The target is a DRTGG domain-containing protein from an Acidobacteriota bacterium.

Target sequence: MANPASSKSLTLADVRDLLEAEVLNGNDLSIKVETIGAADLLSDVLATSKPGTLLLTGLVSAQVIRTAIITDLCGVVFVRGKRPTEDIISLARESNIPVLATKLRMFEAAGRLYKAISEIQ

Starting minibinder sequence: GRPELIRRIAGLVYQMERTAAAIEAHPEFERALSARYNRLEGRVLALEAQAYVVMPEERRRANQ

Folding the sequences together gives this model.
């Protein structure tokens, strides 16, 4: 018998802690992450994203934020120490897209989140 | 509808990514490839704007 209380999902606060991430934009880290997407090509994000996806990417471009808006991502994590420029952060702020940054490489970041999700589901 | 619009955007973005890679691989064709890239980008920006307009207001605010 499935336990509904054990069907918790990660929040952005959990992601921040798991990835040792800096929060570059976002004032509500209680937002739940439905799934994780890891991509450096935005065509893959556009083709496969579901609402509530957290995107891990090494691509630094304003197009990342525009993609997050139209595909209803819950946030963006820049990996490998990539840091968005101030104009990208400003766009994310105007559009209320949470943005985090981690020094972790893509594989480690995705792995930590995958393990954490597997342990709570 | 909106899923179809996003699919169209995805296809054009894919072609932009391929064109960008081709510029790096074939600098002798950079002028023509850059023109193609810019035309694709214009199409993408227009469709992205359309996708934003058809997005329900409640969802736009929920991303805030």
């Amino acid at each position: 018998m499935a336990n509904p209380a054990s069907s918790k999902s990660l929040t952005l606060a959990d992601v921040r802690d798991l990835l040792e991430a800096e929060v570059l934009n976002g004032n509500d880290l209680s937002i739940k992450v439905e799934t994780i997407g890891a991509a450096d090509l935005l065509s893959d994000v556009l083709a496969t994203s579901k609402p509530g996806t957290l995107l891990l990417t090494g691509l630094v471009s304003a197009q990342v934020i525009r993609t997050a808006i139209i595909t209803d991502l819950c946030g963006v994590v820049f990996v490998r120490g990539k840091r968005p420029t101030e104009d990208i952060i400003s766009l994310a702020r105007e559009s209320n897209i949470p943005v985090l940054a981690t020094k972790l490489r893509m594989f480690e970041a995705a792995g930590r989140l995958y393990k954490a999700i597997s342990e709570i589901q | 509808g909106r899923p179809e619009l996003i699919r169209r955007i995805a296809g054009l973005v894919y072609q932009m990514e391929r064109t960008a890679a081709a510029i790096e691989a074939h600098p002798e064709f950079e002028r023509a490839l850059s023109a193609r890239y810019n035309r694709l980008e214009g199409r993408v920006l227009a469709l992205e704007a359309q996708a934003y307009v058809v997005m329900p207001e409640e969802r736009r605010r929920a991303n805030q």

All structures and binding outcomes here are computed predictions, with no experiment behind them.

## Step 1: R2 and E48

How do the binder substitutions R2→Y and E48→D affect the bound state, with the starting design as the baseline?

Prediction: It is greatly destabilised, so the baseline stands. In helix 1, Y2 keeps the arginine's hydrogen bond to the backbone of target I70. In helix 2, the shorter D48 still packs and forms a salt bridge with target R66, and also reaches target Q63 and I70. The contacts do not explain the drop, and neither substitution can be singled out.

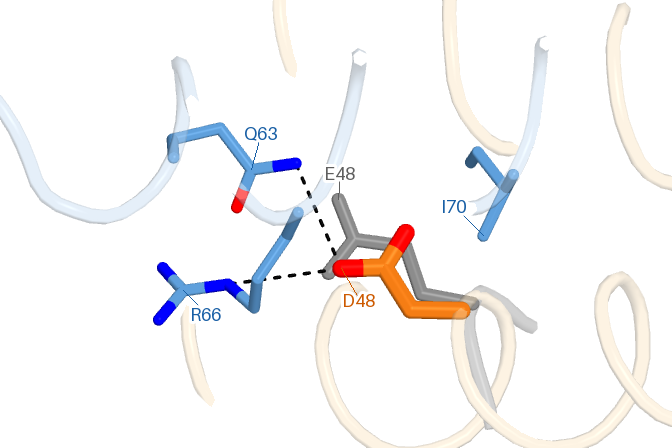
E48→D with target Q63, R66 and I70, showing the old side chain in gray, the new one in orange and target residues in blue. Throughout, dashed lines are the polar contacts of just the one model drawn; the text follows the consensus of the predictions, so the two can differ.

## Step 2: I6 and Q64

What do I6→N and Q64→L do to affinity for the target?

Prediction: They reduce it sharply, and both are discarded. I6, in helix 1, rests against target L46, while Q64, at the binder's tail, only grazes target N96. The variant cannot be placed reliably on the target. A polar asparagine facing leucine is a plausible cause, though it is not tested alone.

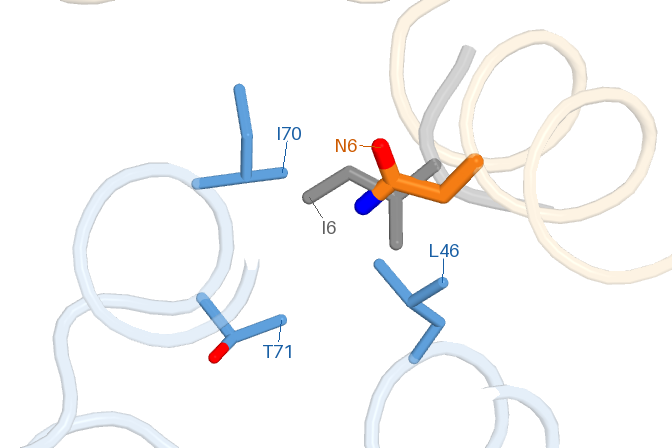
I6→N with target L46, I70 and T71.

## Step 3: A51

Does A51→V make a better or a worse binder?

Prediction: A better binder, and it becomes the baseline. Both alanine and valine at this helix 2 position touch target I70, but the larger valine probably fills the space against that hydrophobic side chain more fully. Binder R2 also gains a salt bridge with target D72.

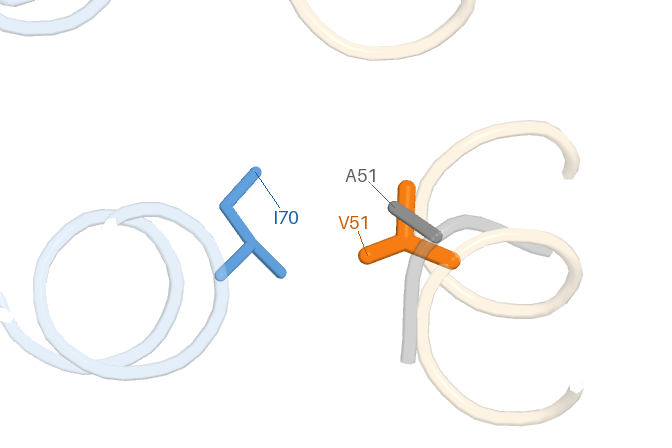
A51→V with target I70.

## Step 4: V44

Would the V44→R variant bind better or worse than the baseline?

Prediction: Far worse, so valine stays. V44, in helix 2, just brushes target Q63. Arginine hydrogen-bonds to target Q63 and T67 but brings a positive charge close to target R66. Binder E48 stops packing on R66, and binder R2 loses its salt bridge. Repulsion and crowding probably outweigh the new hydrogen bonds.

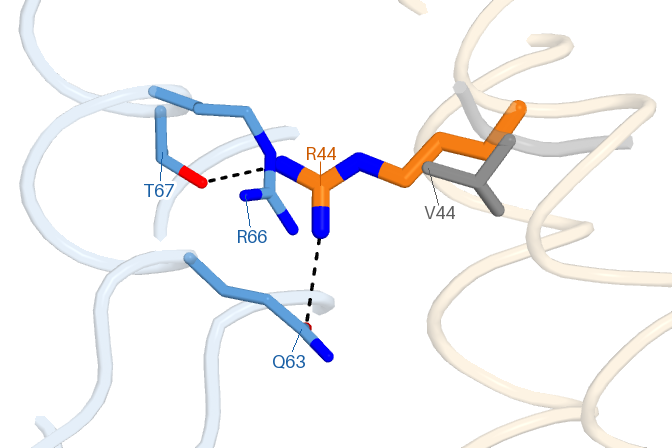
V44→R with target Q63, R66 and T67.

## Step 5: I6 and P56

What is the impact of I6→V and P56→A on the bound state?

Prediction: It is stabilised, and both join V51 in the baseline. I6 now lies against target L46, I70 and T71, whereas the smaller valine meets only L46. Binder A10 gains packing on target A47. Position 56 has no lasting target contact with either residue, though alanine may suit helix 2 better than proline does. This step cannot divide the credit.

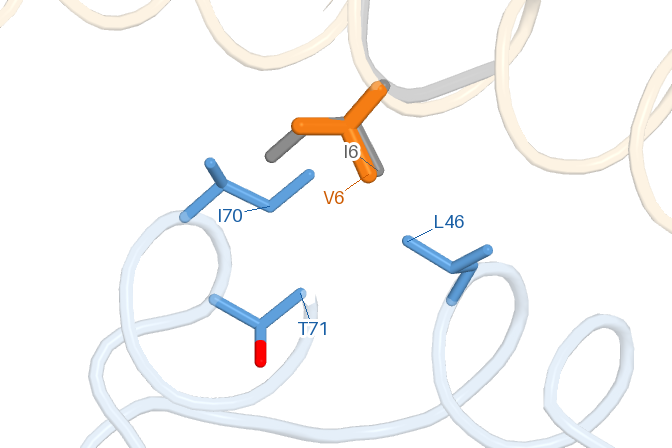
I6→V with target L46, I70 and T71.

## Step 6: E17 and V44

How does affinity respond to E17→A and V44→T?

Prediction: It falls steeply, and the baseline is kept. E17, in helix 1, packs against target L41 and S43, and hydrogen-bonds to the backbone of target L42 and S43 and to the S43 side chain. Alanine loses all of this, while T44 skims target Q63 much as valine does. The missing glutamate is the likelier cause.

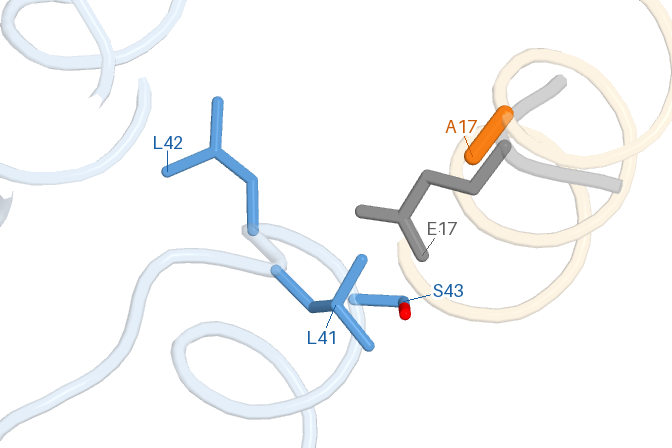
E17→A with target L41, L42 and S43.

## Step 7: R2 and V13

Is the binder better or worse with R2→K and V13→I?

Prediction: Much worse, so neither is kept. K2 holds the hydrogen bond to the target I70 backbone but loses the salt bridge with target D72. I13, in helix 1, retains valine's packing on target L42, S43 and L46 and extends to target Q63, to which binder E48 now hydrogen-bonds. However, binder V6, A10 and E17 each lose packing. The extra bulk may lift helix 1, although the lysine could also be responsible.

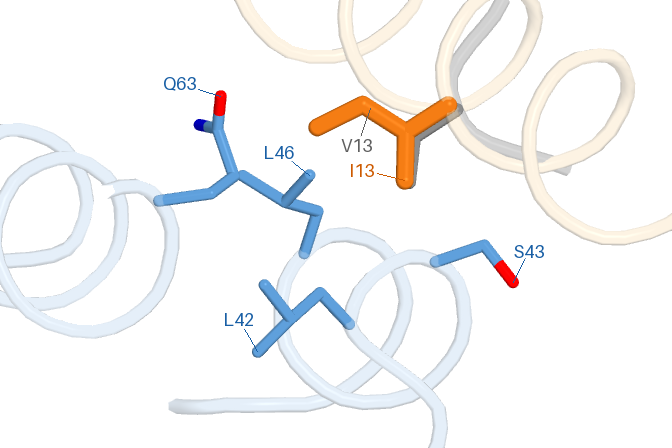
V13→I with target L42, S43, L46 and Q63.

## Step 8: A49

How does the A49→K variant bind compared with the baseline?

Prediction: About the same, and the baseline is unchanged. Neither residue at this helix 2 position makes steady contact with the target, which probably explains why a long, charged side chain is tolerated.

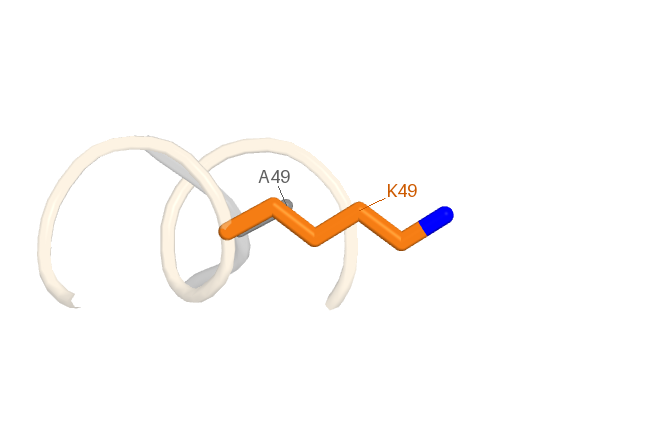
A49→K, with no target residue near enough to be drawn.

## Step 9: V6 and Y14

What happens to the bound state with V6→L and Y14→F?

Prediction: It is essentially unaltered, so the baseline remains. Leucine trades valine's contact with target L46 for target I70 and T71, staying on a largely hydrophobic surface. F14, in helix 1, lies against target S43 as tyrosine does, suggesting that the hydroxyl adds little.

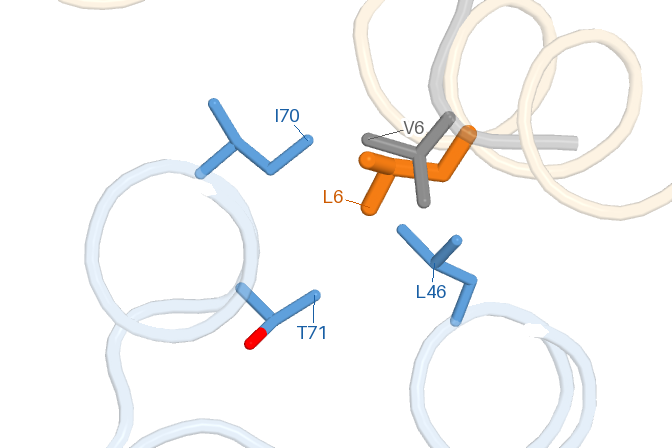
V6→L with target L46, I70 and T71.

## Step 10: V51 and Y52

What do V51→I and Y52→L do to affinity?

Prediction: They reduce it, and both are dropped. I51 still sits against target I70. Y52, its neighbour in helix 2, also packs on I70 in the baseline, but leucine only grazes target I69. Binder A10 loses target A47 too. The aromatic ring may cover this patch better, though excess bulk at position 51 is also possible.

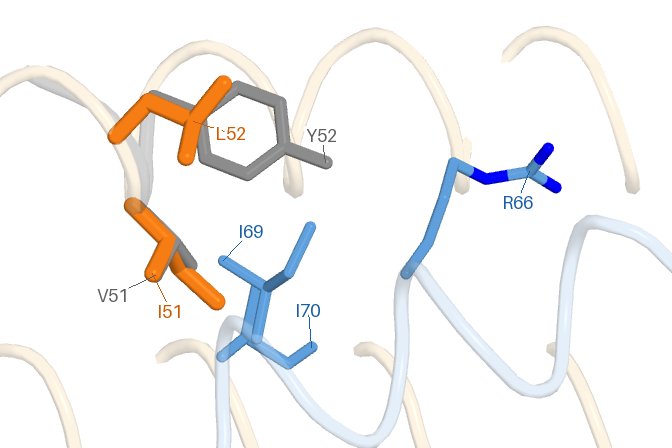
V51→I and Y52→L with target R66, I69 and I70.

## Step 11: P3 and V6

Do P3→A and V6→I make a better or a worse binder?

Prediction: Neither; it stays comparable, and the baseline holds. Position 3, early in helix 1, has no persistent target contact either way. Isoleucine adds target I70 and T71 to valine's contact with L46, while binder A10 loses target A47. These changes may offset each other.

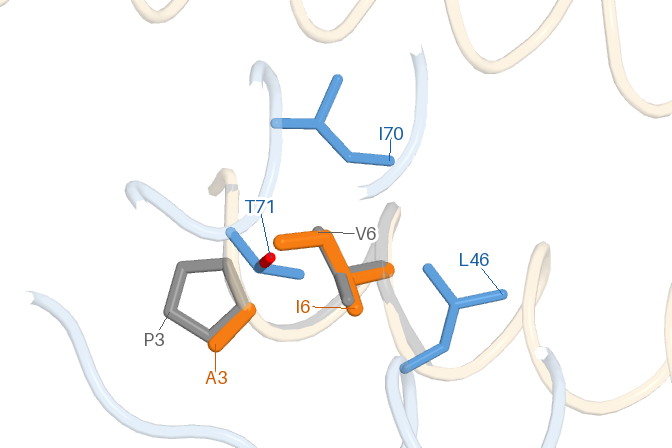
P3→A and V6→I with target L46, I70 and T71.

## Step 12: E48

Would the E48→Q variant bind better or worse than the baseline?

Prediction: Worse, so glutamate stays. Glutamine is similar in size and still packs on target R66, but it is neutral and loses the salt bridge. This lone substitution suggests that the negative charge contributes.

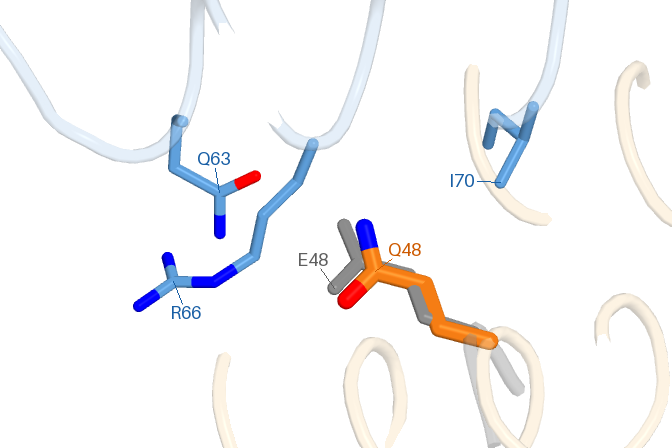
E48→Q with target Q63, R66 and I70.

## Step 13: M16

How does M16→S affect the bound state?

Prediction: It is much the same, and the baseline carries on. M16, in helix 1, makes only glancing contact with target Q63, and serine has no steady contact. Binder A10 also loses target A47. Both contacts appear dispensable.

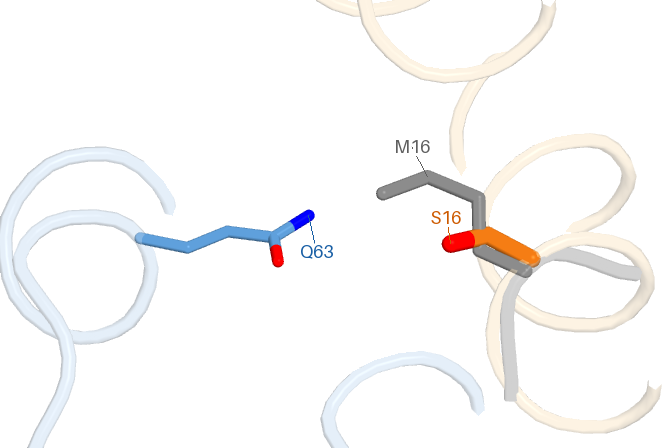
M16→S with target Q63.

## Step 14: V6

What does V6→I alone do to affinity?

Prediction: It leaves it about the same, so V6 is retained. Isoleucine again reaches target L46, I70 and T71, and binder A10 again loses target A47. Since undoing I6→V costs little, P56→A may have contributed to the gain in step 5, though no direct contact accounts for that.

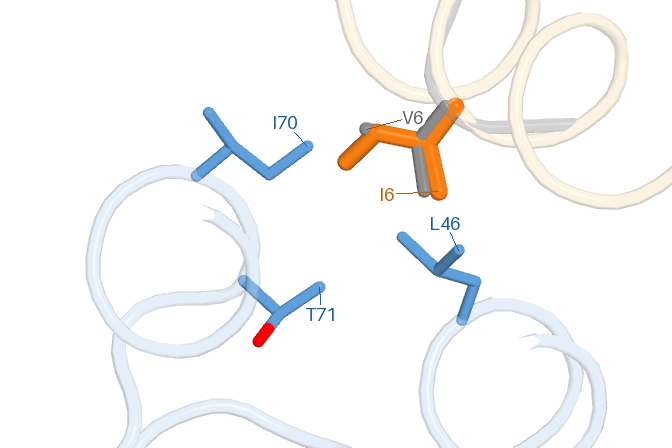
V6→I with target L46, I70 and T71.

## Step 15: E17

Is the binder better or worse with E17→M?

Prediction: Far worse, and glutamate is kept. The model finds no dependable bound arrangement. Methionine has comparable reach but cannot reproduce the carboxylate's hydrogen bonds to target L42 and S43. Together with step 6, this suggests that polar anchoring, beyond simply filling space, is what matters here.

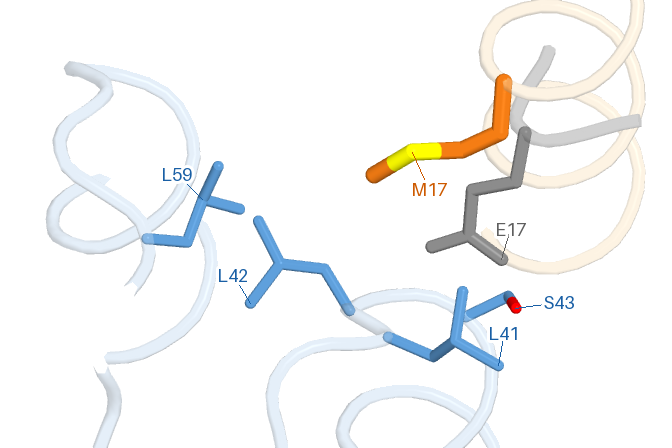
E17→M with target L41, L42, S43 and L59.

## Step 16: V13 and V44

How does a variant with V13→E and V44→A bind relative to the baseline?

Prediction: Much worse, so both are set aside. E13 meets the same target residues as valine, L42, S43 and L46, but puts a charge against leucines and near binder E17, which loses its packing on S43. A44 gives up a marginal contact with target Q63. Burying the charge is the more plausible cost, though it is not isolated.

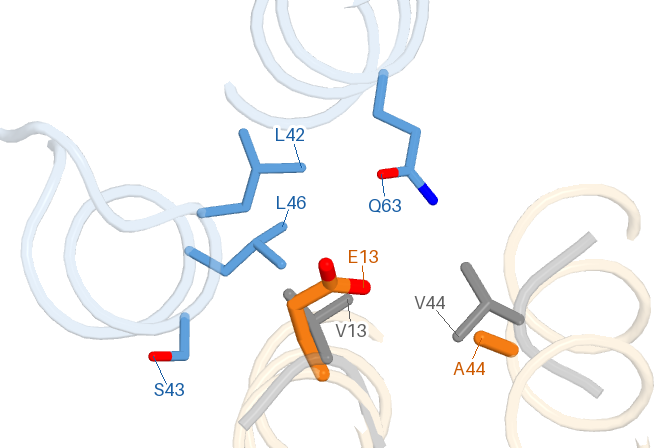
V13→E and V44→A with target L42, S43, L46 and Q63.

## Step 17: R2 and A10

What is the impact of R2→Y and A10→G on the bound state?

Prediction: It is strongly destabilised, and the baseline stands. Y2 loses arginine's hydrogen bond to target I70 and salt bridge with target D72. A10 nestles against target L46 and A47, whereas glycine only brushes target S43 and L46 and may loosen helix 1. Binder V6 and E17 also lose packing. Either substitution could be responsible.

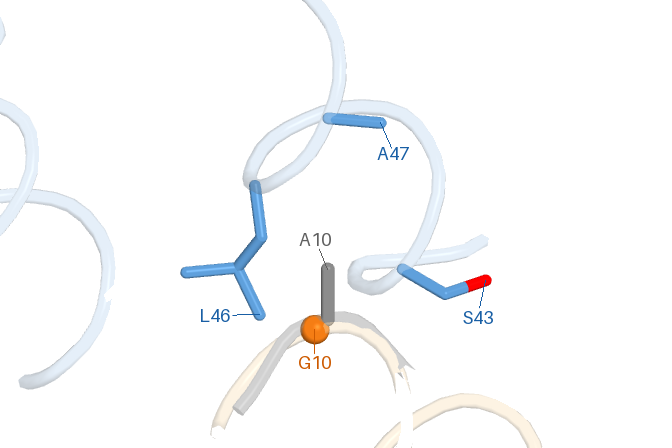
A10→G with target S43, L46 and A47.

## What the target wants

The best design is the step 5 baseline, carrying I6→V, A51→V and P56→A. It is predicted to bind far better than the starting design, with a confidently modelled interface.

Final sequence: GRPELVRRIAGLVYQMERTAAAIEAHPEFERALSARYNRLEGRVLALEAQVYVVMAEERRRANQ

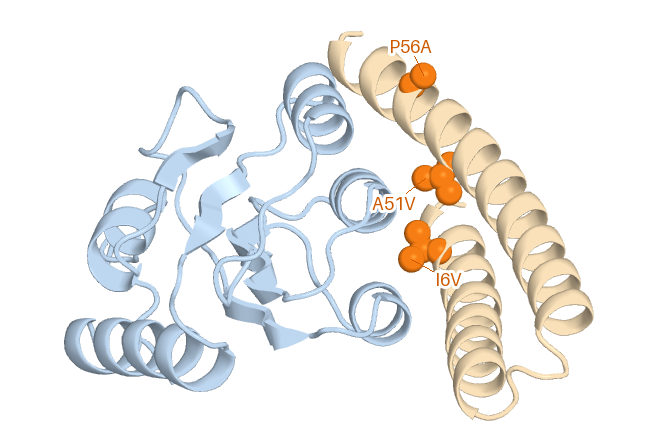
The final complex, with the target in pale blue, the binder in pale orange and side chains that differ from the start as orange spheres.

On helix 1, the predictions favor hydrophobic side chains at binder positions 6, 9, 10 and 13 around target L46, with E17 hydrogen-bonding to target L42 and S43. Position 6 accepts valine, isoleucine or leucine, and position 14 either tyrosine or phenylalanine. R2, which links to target I70 and D72, looks worth keeping, as do the compact A10 and V13, although none of these is replaced on its own.

On helix 2, they favor V51, Y52 and M55 covering the target's I69 and I70 patch, with glutamate at 48 opposite target R66. Alanine at 56 is part of the best design, while positions 3, 16 and 49 tolerate the replacements tried.

The predictions argue against removing the E17 carboxylate, neutralising E48 or placing arginine at 44 beside target R66. More tentatively, they disfavor polar or charged residues at 6 and 13, extra bulk at 13, glycine at 10 and loss of the aromatic ring at 52.